Designing a minibinder against a mycobacterial short-chain dehydrogenase

A histidine sits near one end of an exposed strand in the short-chain dehydrogenase of Mycobacterium shottsii, with an aspartate and an arginine in the loops nearby. That strand and the helices flanking it form the site for a 64-residue minibinder. Every structure here is computed, and each verdict reflects a prediction about the interface, not a measurement of affinity.

Target sequence, possibly a single domain of the protein: MVAITGAGSGIGRELALLCAQRGADLALCDINDTAVADTAQTARGFGHDVITRRVDVSDPEQMTAFADATLGHFGGVDLLVNNAGVGLIGGFLDTSRKDWDWLVSINVMGVVHGCEAFLPAMIESGRGGHVVNLSSAAGLP

Starting binder: GRVTVRRTEESDGDVRRVEYEFTNPETGFVLVVSHIYFGKRDLSLAEALNARATELAEREAAAR

Modelled complex:
Amino acid sequence: MVAITGAGSGIGRELALLCAQRGADLALCDINDTAVADTAQTARGFGHDVITRRVDVSDPEQMTAFADATLGHFGGVDLLVNNAGVGLIGGFLDTSRKDWDWLVSINVMGVVHGCEAFLPAMIESGRGGHVVNLSSAAGLP
Amino acid sequence: GRVTVRRTEESDGDVRRVEYEFTNPETGFVLVVSHIYFGKRDLSLAEALNARATELAEREAAAR
């Protein structure tokens, strides 16, 4: 069973579809509920169970609710992918403090919230697990 | 553009961390993929996911 954040597009969508093709049950979330619903519809075509939630990963309560729904439905999580992220367009001098605060809240705290919500149950299961964290930042020209 | 890759691996007890840092030196864009394994769990899906995530991340860093 695999849980993926940011599963509505990009790398997250690609990883969700790979996992579905390999026979995994999925819990998928994204801030864009229409996009993640589309990913889930495609993933269900491979014959396994998929749940979705609209989640802002910067909000720890939404992430906790997603983890609770996932654990309640599937009983455990084997793989966690913390992939939700945002990019900023422009160079360092074009990026405001507000834009940096937003990027950190998603790309850094989103990973923290995903781990806080899922790791206790994954560790307590005693079955082991795998966590993938993807994070990015605009560079300095 | 060209991407530089830095790979590190650390182990502490039952926890193993493999990290890839992809840097586009022309733009300074950095993408990090961390794989954390804990417990003695052998998942063929995890290996496939690791390979694909790393491939996609390298491609994204090259494009940014």
């Amino acid at each position: 069973m695999v849980a993926i954040t940011g599963a509505g597009s990009g790398i997250g969508r690609e990883l969700a579809l790979l996992c579905a093709q390999r026979g995994a049950d999925l819990a998928l979330c994204d801030i864009n509920d229409t996009a993640v619903a589309d990913t889930a519809q495609t993933a269900r075509g491979f014959g396994h169970d998929v749940i979705t939630r609209r989640v802002d990963v910067s909000d720890p309560e939404q992430m906790t609710a997603f983890a609770d729904a996932t654990l309640g439905h599937f009983g455990g999580v084997d793989l966690l992918v913390n992939n939700a992220g945002v990019g900023l367009i422009g160079g360092f001098l074009d990026t405001s403090r507000k834009d940096w605060d937003w990027l950190v809240s998603i790309n850094v705290m989103g990973v923290v919230h995903g781990c806080e919500a899922f790791l206790p149950a994954m560790i307590e299961s005693g079955r082991g697990g795998h966590v993938v964290n993807l994070s990015s930042a605009a560079g300095l020209p | 553009g060209r991407v530089t890759v830095r790979r590190t691996e650390e182990s502490d007890g039952d926890v193993r961390r493999v990290e890839y840092e992809f840097t586009n030196p022309e733009t300074g864009f950095v993408l990090v993929v961390s794989h954390i394994y804990f417990g003695k769990r052998d998942l063929s899906l995890a290996e496939a996911l690791n390979a694909r995530a790393t491939e996609l991340a390298e491609r994204e860093a090259a494009a940014r």

The binder's third strand pairs with the target through backbone hydrogen bonds from Gly129 to Gly139, passing the histidine, His130. The binder's helix lies against a target helix bearing Ile11, Glu14, Leu15, Leu18, Cys19 and Arg22. Each candidate is built from and compared with the current lead, initially this starting design.

What does S34Q do in the middle of the binder's pairing strand? The candidate ranks higher and becomes the current lead. Ser34 holds the target's Asn133 through the backbone alone, whereas Gln34 keeps that link and adds a side-chain hydrogen bond. The longer amide probably reaches a polar partner that serine cannot.

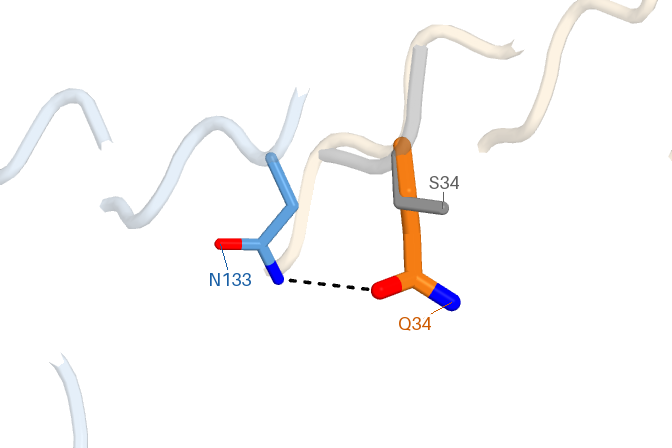
S34Q beside the target's Asn133, with the old side chain gray, the new one orange and target residues blue. The close-ups each come from a single predicted structure, whose polar contacts are dashed; only those that persist from model to model count as bonds in the text.

How does I36V fare farther along that strand? Predicted binding is essentially unchanged, so Ile36 stays. Both residues make the same backbone hydrogen bond to the target's Val131, and the binder's Arg41 picks up a contact with Gly128. Isoleucine and valine both suit strands, and the extra carbon seems to matter little.

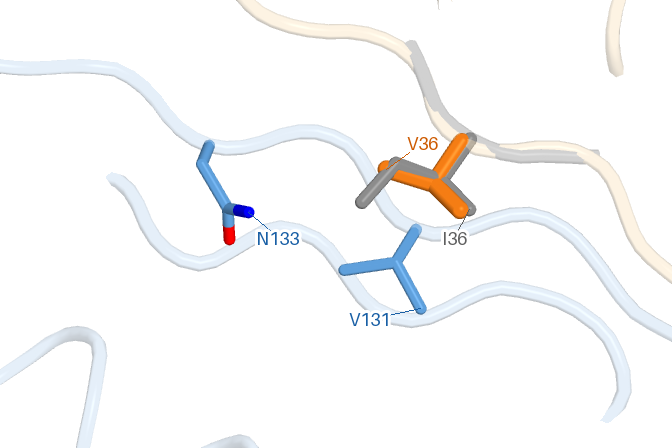
I36V with the target's Val131 and Asn133.

What happens when Q34T is combined with G39N in the following loop? The modelled interaction gets weaker, and neither mutation is kept. Thr34 retains the backbone link to the target's Asn133 but lacks glutamine's side-chain bond. Asn39 rests more fully on Gly128 than glycine does, while the binder's Arg41 loses its close packing with Asp78. A need for reach at position 34 would fit, though either mutation could be responsible.

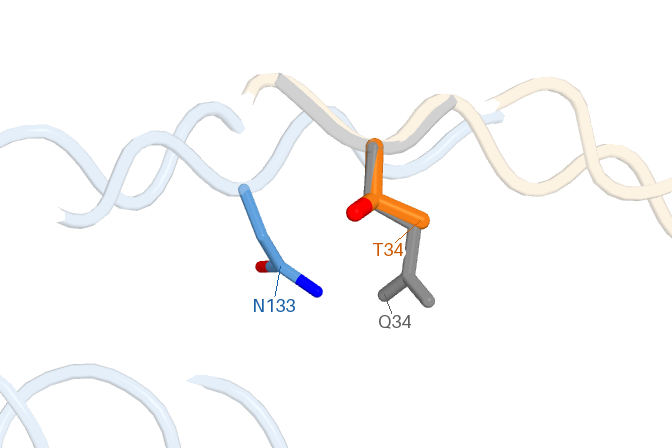
Q34T next to the target's Asn133.

And F38H, at the end of the pairing strand? This is a predicted loss. Phe38 nestles among the target's Leu119, Met122, Ile123, Gly128 and Gly129, but His38 keeps only the backbone bond to Gly129. New hydrogen bonds from the binder's Ile36 and Asn50 to His130 do not make up the difference. The smaller, more polar ring is probably a poor match for this greasy patch.

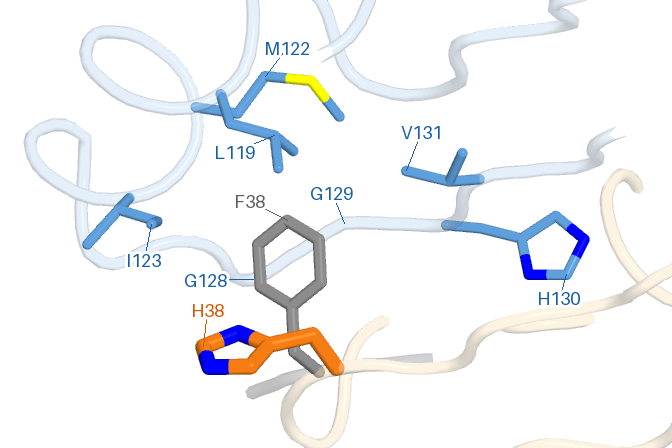
F38H among the target's Leu119, Met122, Ile123 and Gly128 through Val131.

How does the pairing strand respond to F29L with Y37F? The candidate ranks lower. Phe29 lies across the target's Ser136 and Ala137, whereas Leu29 only grazes Ala137 and Ala138. Phe37 meets His130 just as tyrosine does. Elsewhere, the binder's His35 and Leu49 gain contacts while Arg41 and Leu45 lose some. Giving up the broad ring at position 29 is a plausible cause, but the two mutations are not separated.

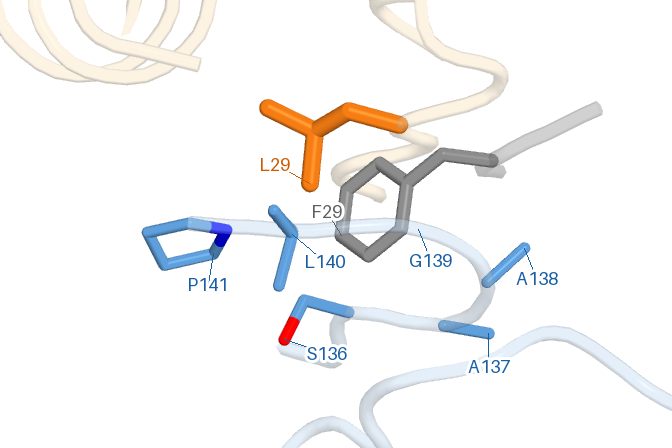
F29L alongside the target's Ser136 through Pro141.

What follows from R41E, a charge reversal in the binder's loop? It is expected to reduce affinity. Arg41 forms a salt bridge with the target's Asp78 and leans on Arg127 despite their like charges. Glu41 has no lasting target contact, and the binder's Leu45 and Ala46 lose their hold on Cys19, Arg22 and His130. Repulsion from Asp78 likely outweighs any attraction to Arg127.

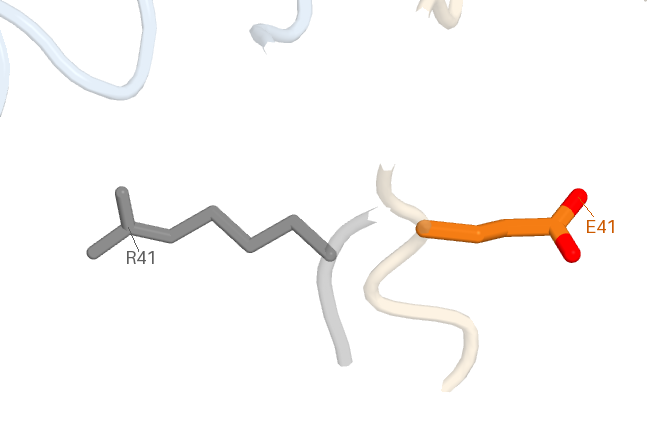
R41E, with the old binder laid onto the new pose and no target residue near enough to draw.

What about R52Y on the binder's helix? Predicted binding is weaker. Arg52 pairs its charge with the target's Glu14 and lays its long chain over Leu15 and Leu18, while Tyr52 simply touches Glu14. Contacts shift elsewhere too, with the binder's Phe29, Ala46 and Leu49 each losing a partner. A rigid ring apparently cannot follow this surface as flexible arginine does.

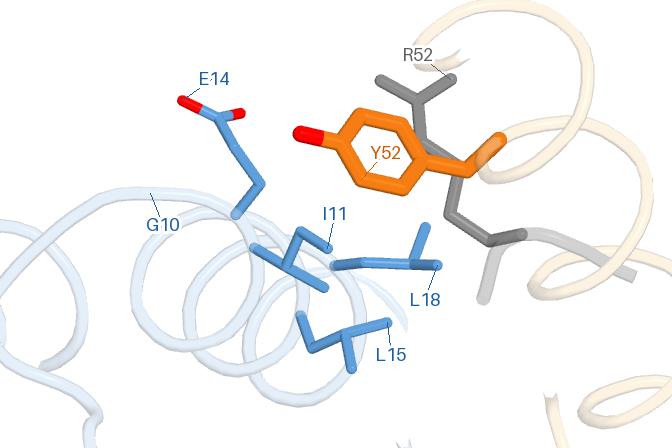
R52Y facing the target's Gly10, Ile11, Glu14, Leu15 and Leu18.

Where does R41Q together with L45P leave the design? It ranks lower, and the current lead stands. Neutral Gln41 touches the target's Gly129 but gives up the salt bridge to Asp78. Leu45, near the start of the helix, sits against Cys19, Arg22 and Leu79, and Pro45 holds none of them. Proline may also distort the helix, so lost charge, lost packing or both could explain the result.

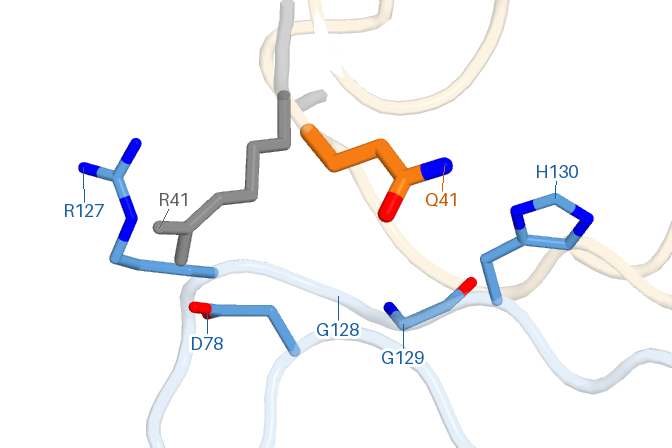
R41Q near the target's Asp78 and Arg127 through His130.

What comes of V32T and Y37R, both in the pairing strand? The modelled interaction gets stronger, and both pass into the current lead. Thr32 keeps valine's backbone bond to the target's Ser135, and Arg37 lies against His130 as tyrosine does. The differences appear nearby: the binder's Arg41 gains a backbone hydrogen bond to His130, Leu43 settles against that histidine, and Leu49 takes over Leu79 from Leu45. The loop may be better seated, though neither mutation can be credited alone.

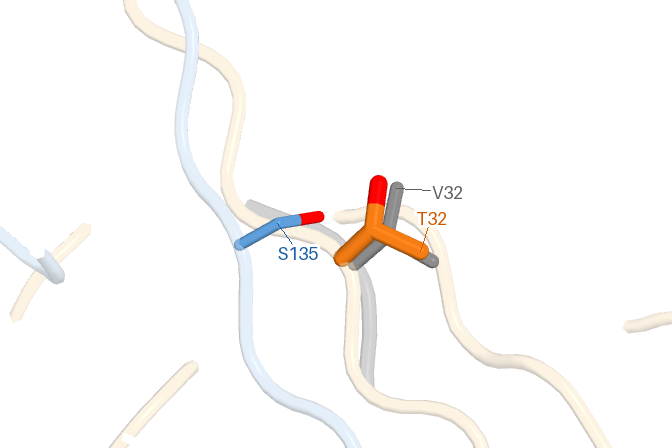
V32T beside the target's Ser135.

How do L31I in the strand and L49T in the helix perform together? They give a predicted gain and are carried forward. Ile31 keeps leucine's contact with the target's Val86 and adds Ser136. Thr49 still meets Leu15 and Leu79 but no longer reaches Val81 or Val132, while the binder's Ala48 now touches Arg22. Isoleucine's branching may suit the strand, or the smaller threonine may let the helix settle differently; this candidate cannot distinguish the two.

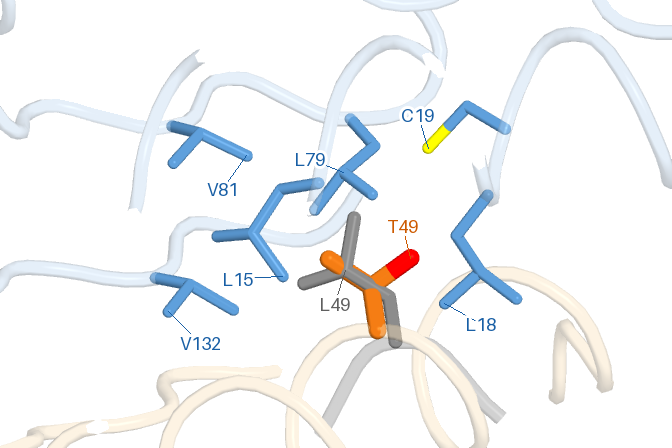
L49T amid the target's Leu15, Leu18, Cys19, Leu79, Val81 and Val132.

Does R64E, at the binder's C-terminus, make a difference? The ranking hardly moves, and Arg64 remains. Arginine rests on the target's Gly87 and hydrogen-bonds to its backbone, whereas Glu64 only brushes Leu88 and Ile89. This contact at the end of the chain seems to contribute little.

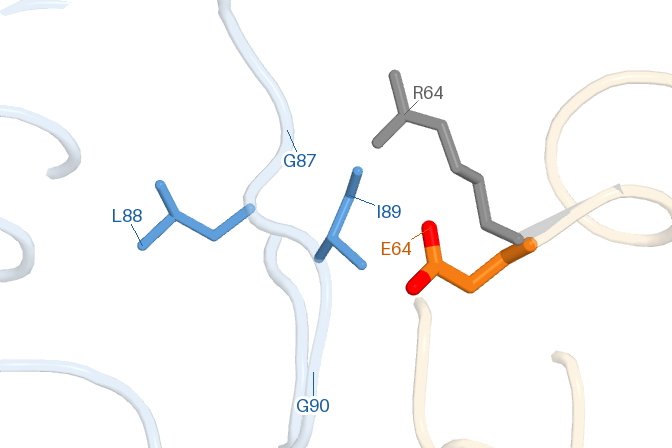
R64E near the target's Gly87, Leu88, Ile89 and Gly90.

What is the effect of N50A within the helix? It is expected to enhance affinity, and it joins the current lead. Asparagine and alanine both only skim the target's Val132, so the direct contact explains little. Around it, the binder's Thr49 gains Cys19, Ala53 gains Leu134 and Arg41 gains Gly129, although Arg52 loses its salt bridge to Glu14. Small, helix-favoring alanine may let the helix fit more snugly against this nonpolar surface.

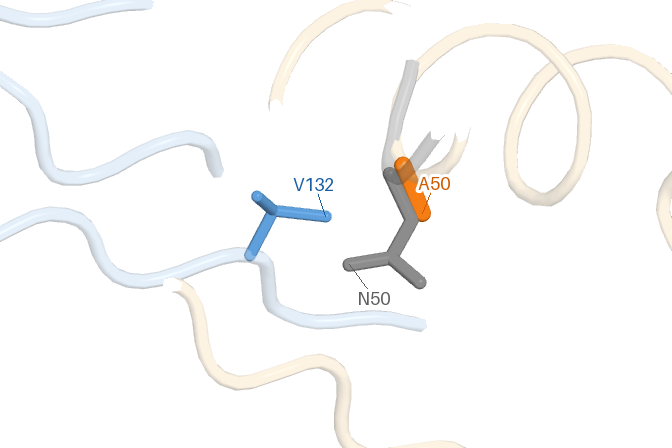
N50A beside the target's Val132.

And A46G, a turn earlier in the helix? Predicted binding stays about level, so Ala46 is retained. Its methyl group sits against the target's Leu79 and His130, which glycine scarcely reaches. The binder's Arg41 and Glu47 move onto His130 and Arg52 regains its salt bridge, while His35 and Thr49 lose contacts with Val132 and Cys19. These shifts may roughly cancel.

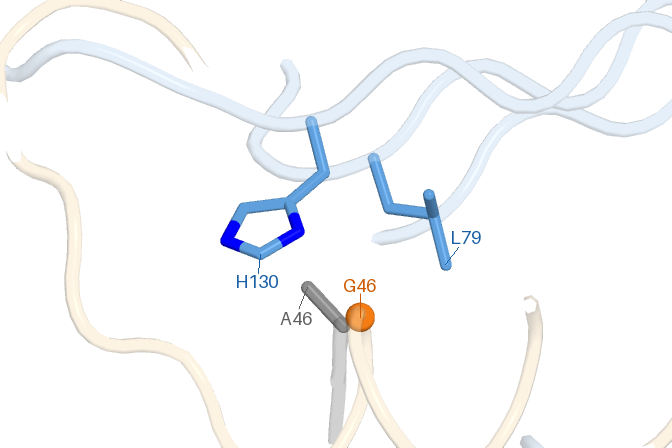
A46G with the target's Leu79 and His130.

What do E21V in the second strand and E60L late in the helix bring? There is no clear predicted gain or loss, and neither is adopted. Position 21 has no persistent target contact with either residue. Leu60 comes just within reach of the target's Ile11, Val86 and Gly87, where glutamate has no stable partner. Such glancing hydrophobic contact is probably too slight to count.

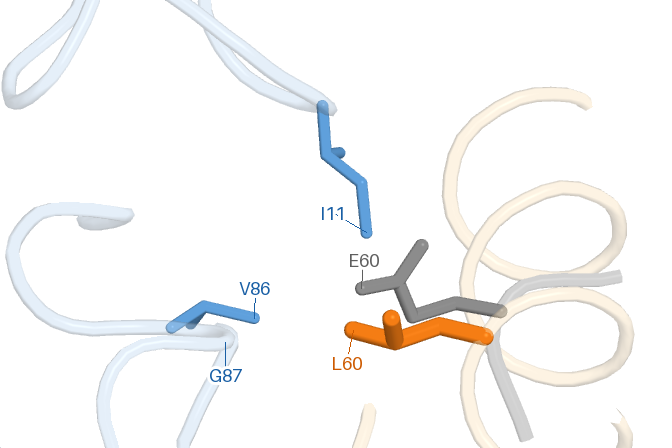
E60L near the target's Ile11, Val86 and Gly87.

How about T23V, also in the second strand? The candidate ranks alongside the current lead, which keeps Thr23. Neither residue engages the target consistently, so replacing a hydroxyl with a methyl presumably goes unnoticed at the interface.

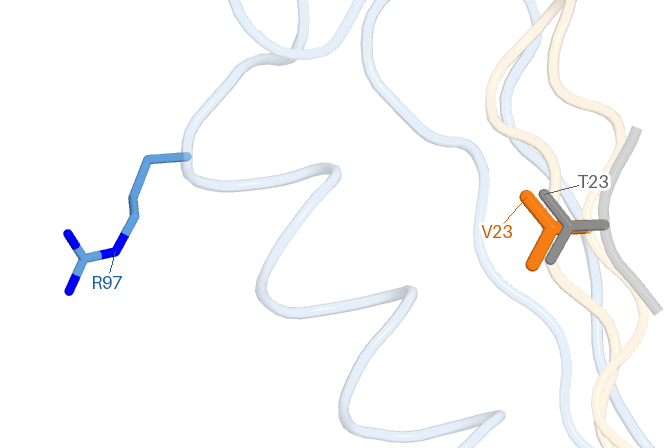
T23V with the target's Arg97.

What results from T32S paired with R41K? The modelled interaction is much the same, and the current lead is unchanged. Ser32 keeps the backbone bond to the target's Ser135 and adds a side-chain hydrogen bond. Lys41 preserves arginine's salt bridge to Asp78 and backbone bond to His130, without the close approach to the like-charged Arg127. Taken with the earlier substitutions, this suggests that positive charge matters more at position 41 than arginine itself.

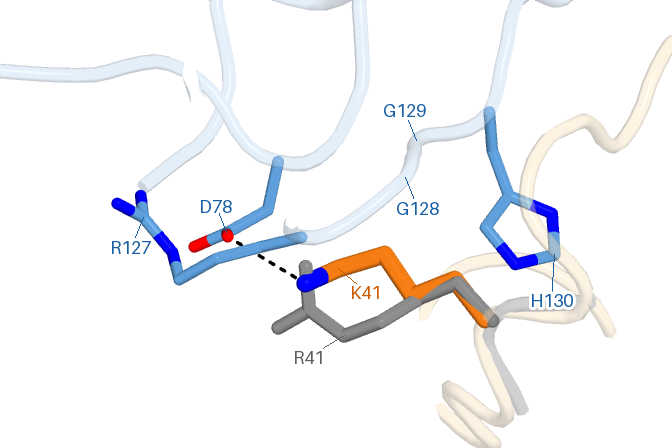
R41K among the target's Asp78 and Arg127 through His130.

The best design overall is the one completed by N50A, carrying L31I, V32T, S34Q, Y37R, L49T and N50A. It ranks far higher than the start, and its interface is predicted with confidence.

Final binder: GRVTVRRTEESDGDVRRVEYEFTNPETGFVITVQHIRFGKRDLSLAEATAARATELAEREAAAR

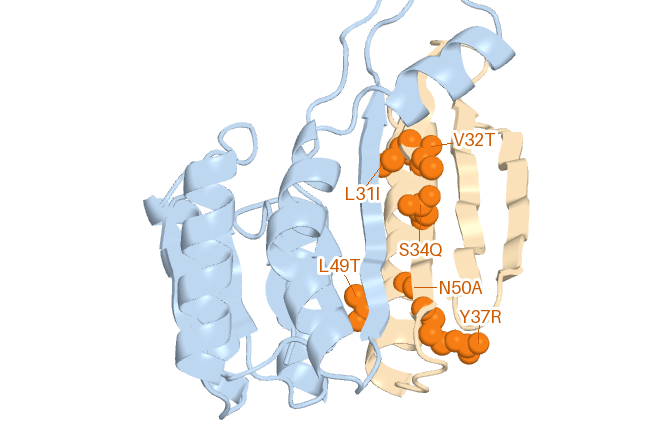
The whole final complex, with the target pale blue, the binder pale orange and side chains that differ from the start as orange spheres.

What, then, does this target want from a binder? The predictions favor a strand paired through binder positions 30, 32, 34, 36 and 38, with a long polar side chain at 34 to reach the target's Asn133. They favor phenylalanine at 38 against Leu119, Met122 and Ile123, and probably a broad ring at 29. In the loop, position 41 does best with a positive charge facing Asp78.

Along the binder's helix, the predictions favor alanine at 50 and arginine at 52, whose coverage of the target's Leu15 and Leu18 may matter more than its salt bridge. Leu45, Ala53 and Leu56 supply further packing. Thr32 with Arg37, and Ile31 with Thr49, are supported only as pairs.

The substitutions to avoid are histidine at 38, glutamate at 41 and tyrosine at 52, and less certainly threonine at 34, leucine at 29, glutamine at 41 and proline at 45. Those tried at positions 21, 23, 36, 46, 60 and 64 leave predicted binding about where it is.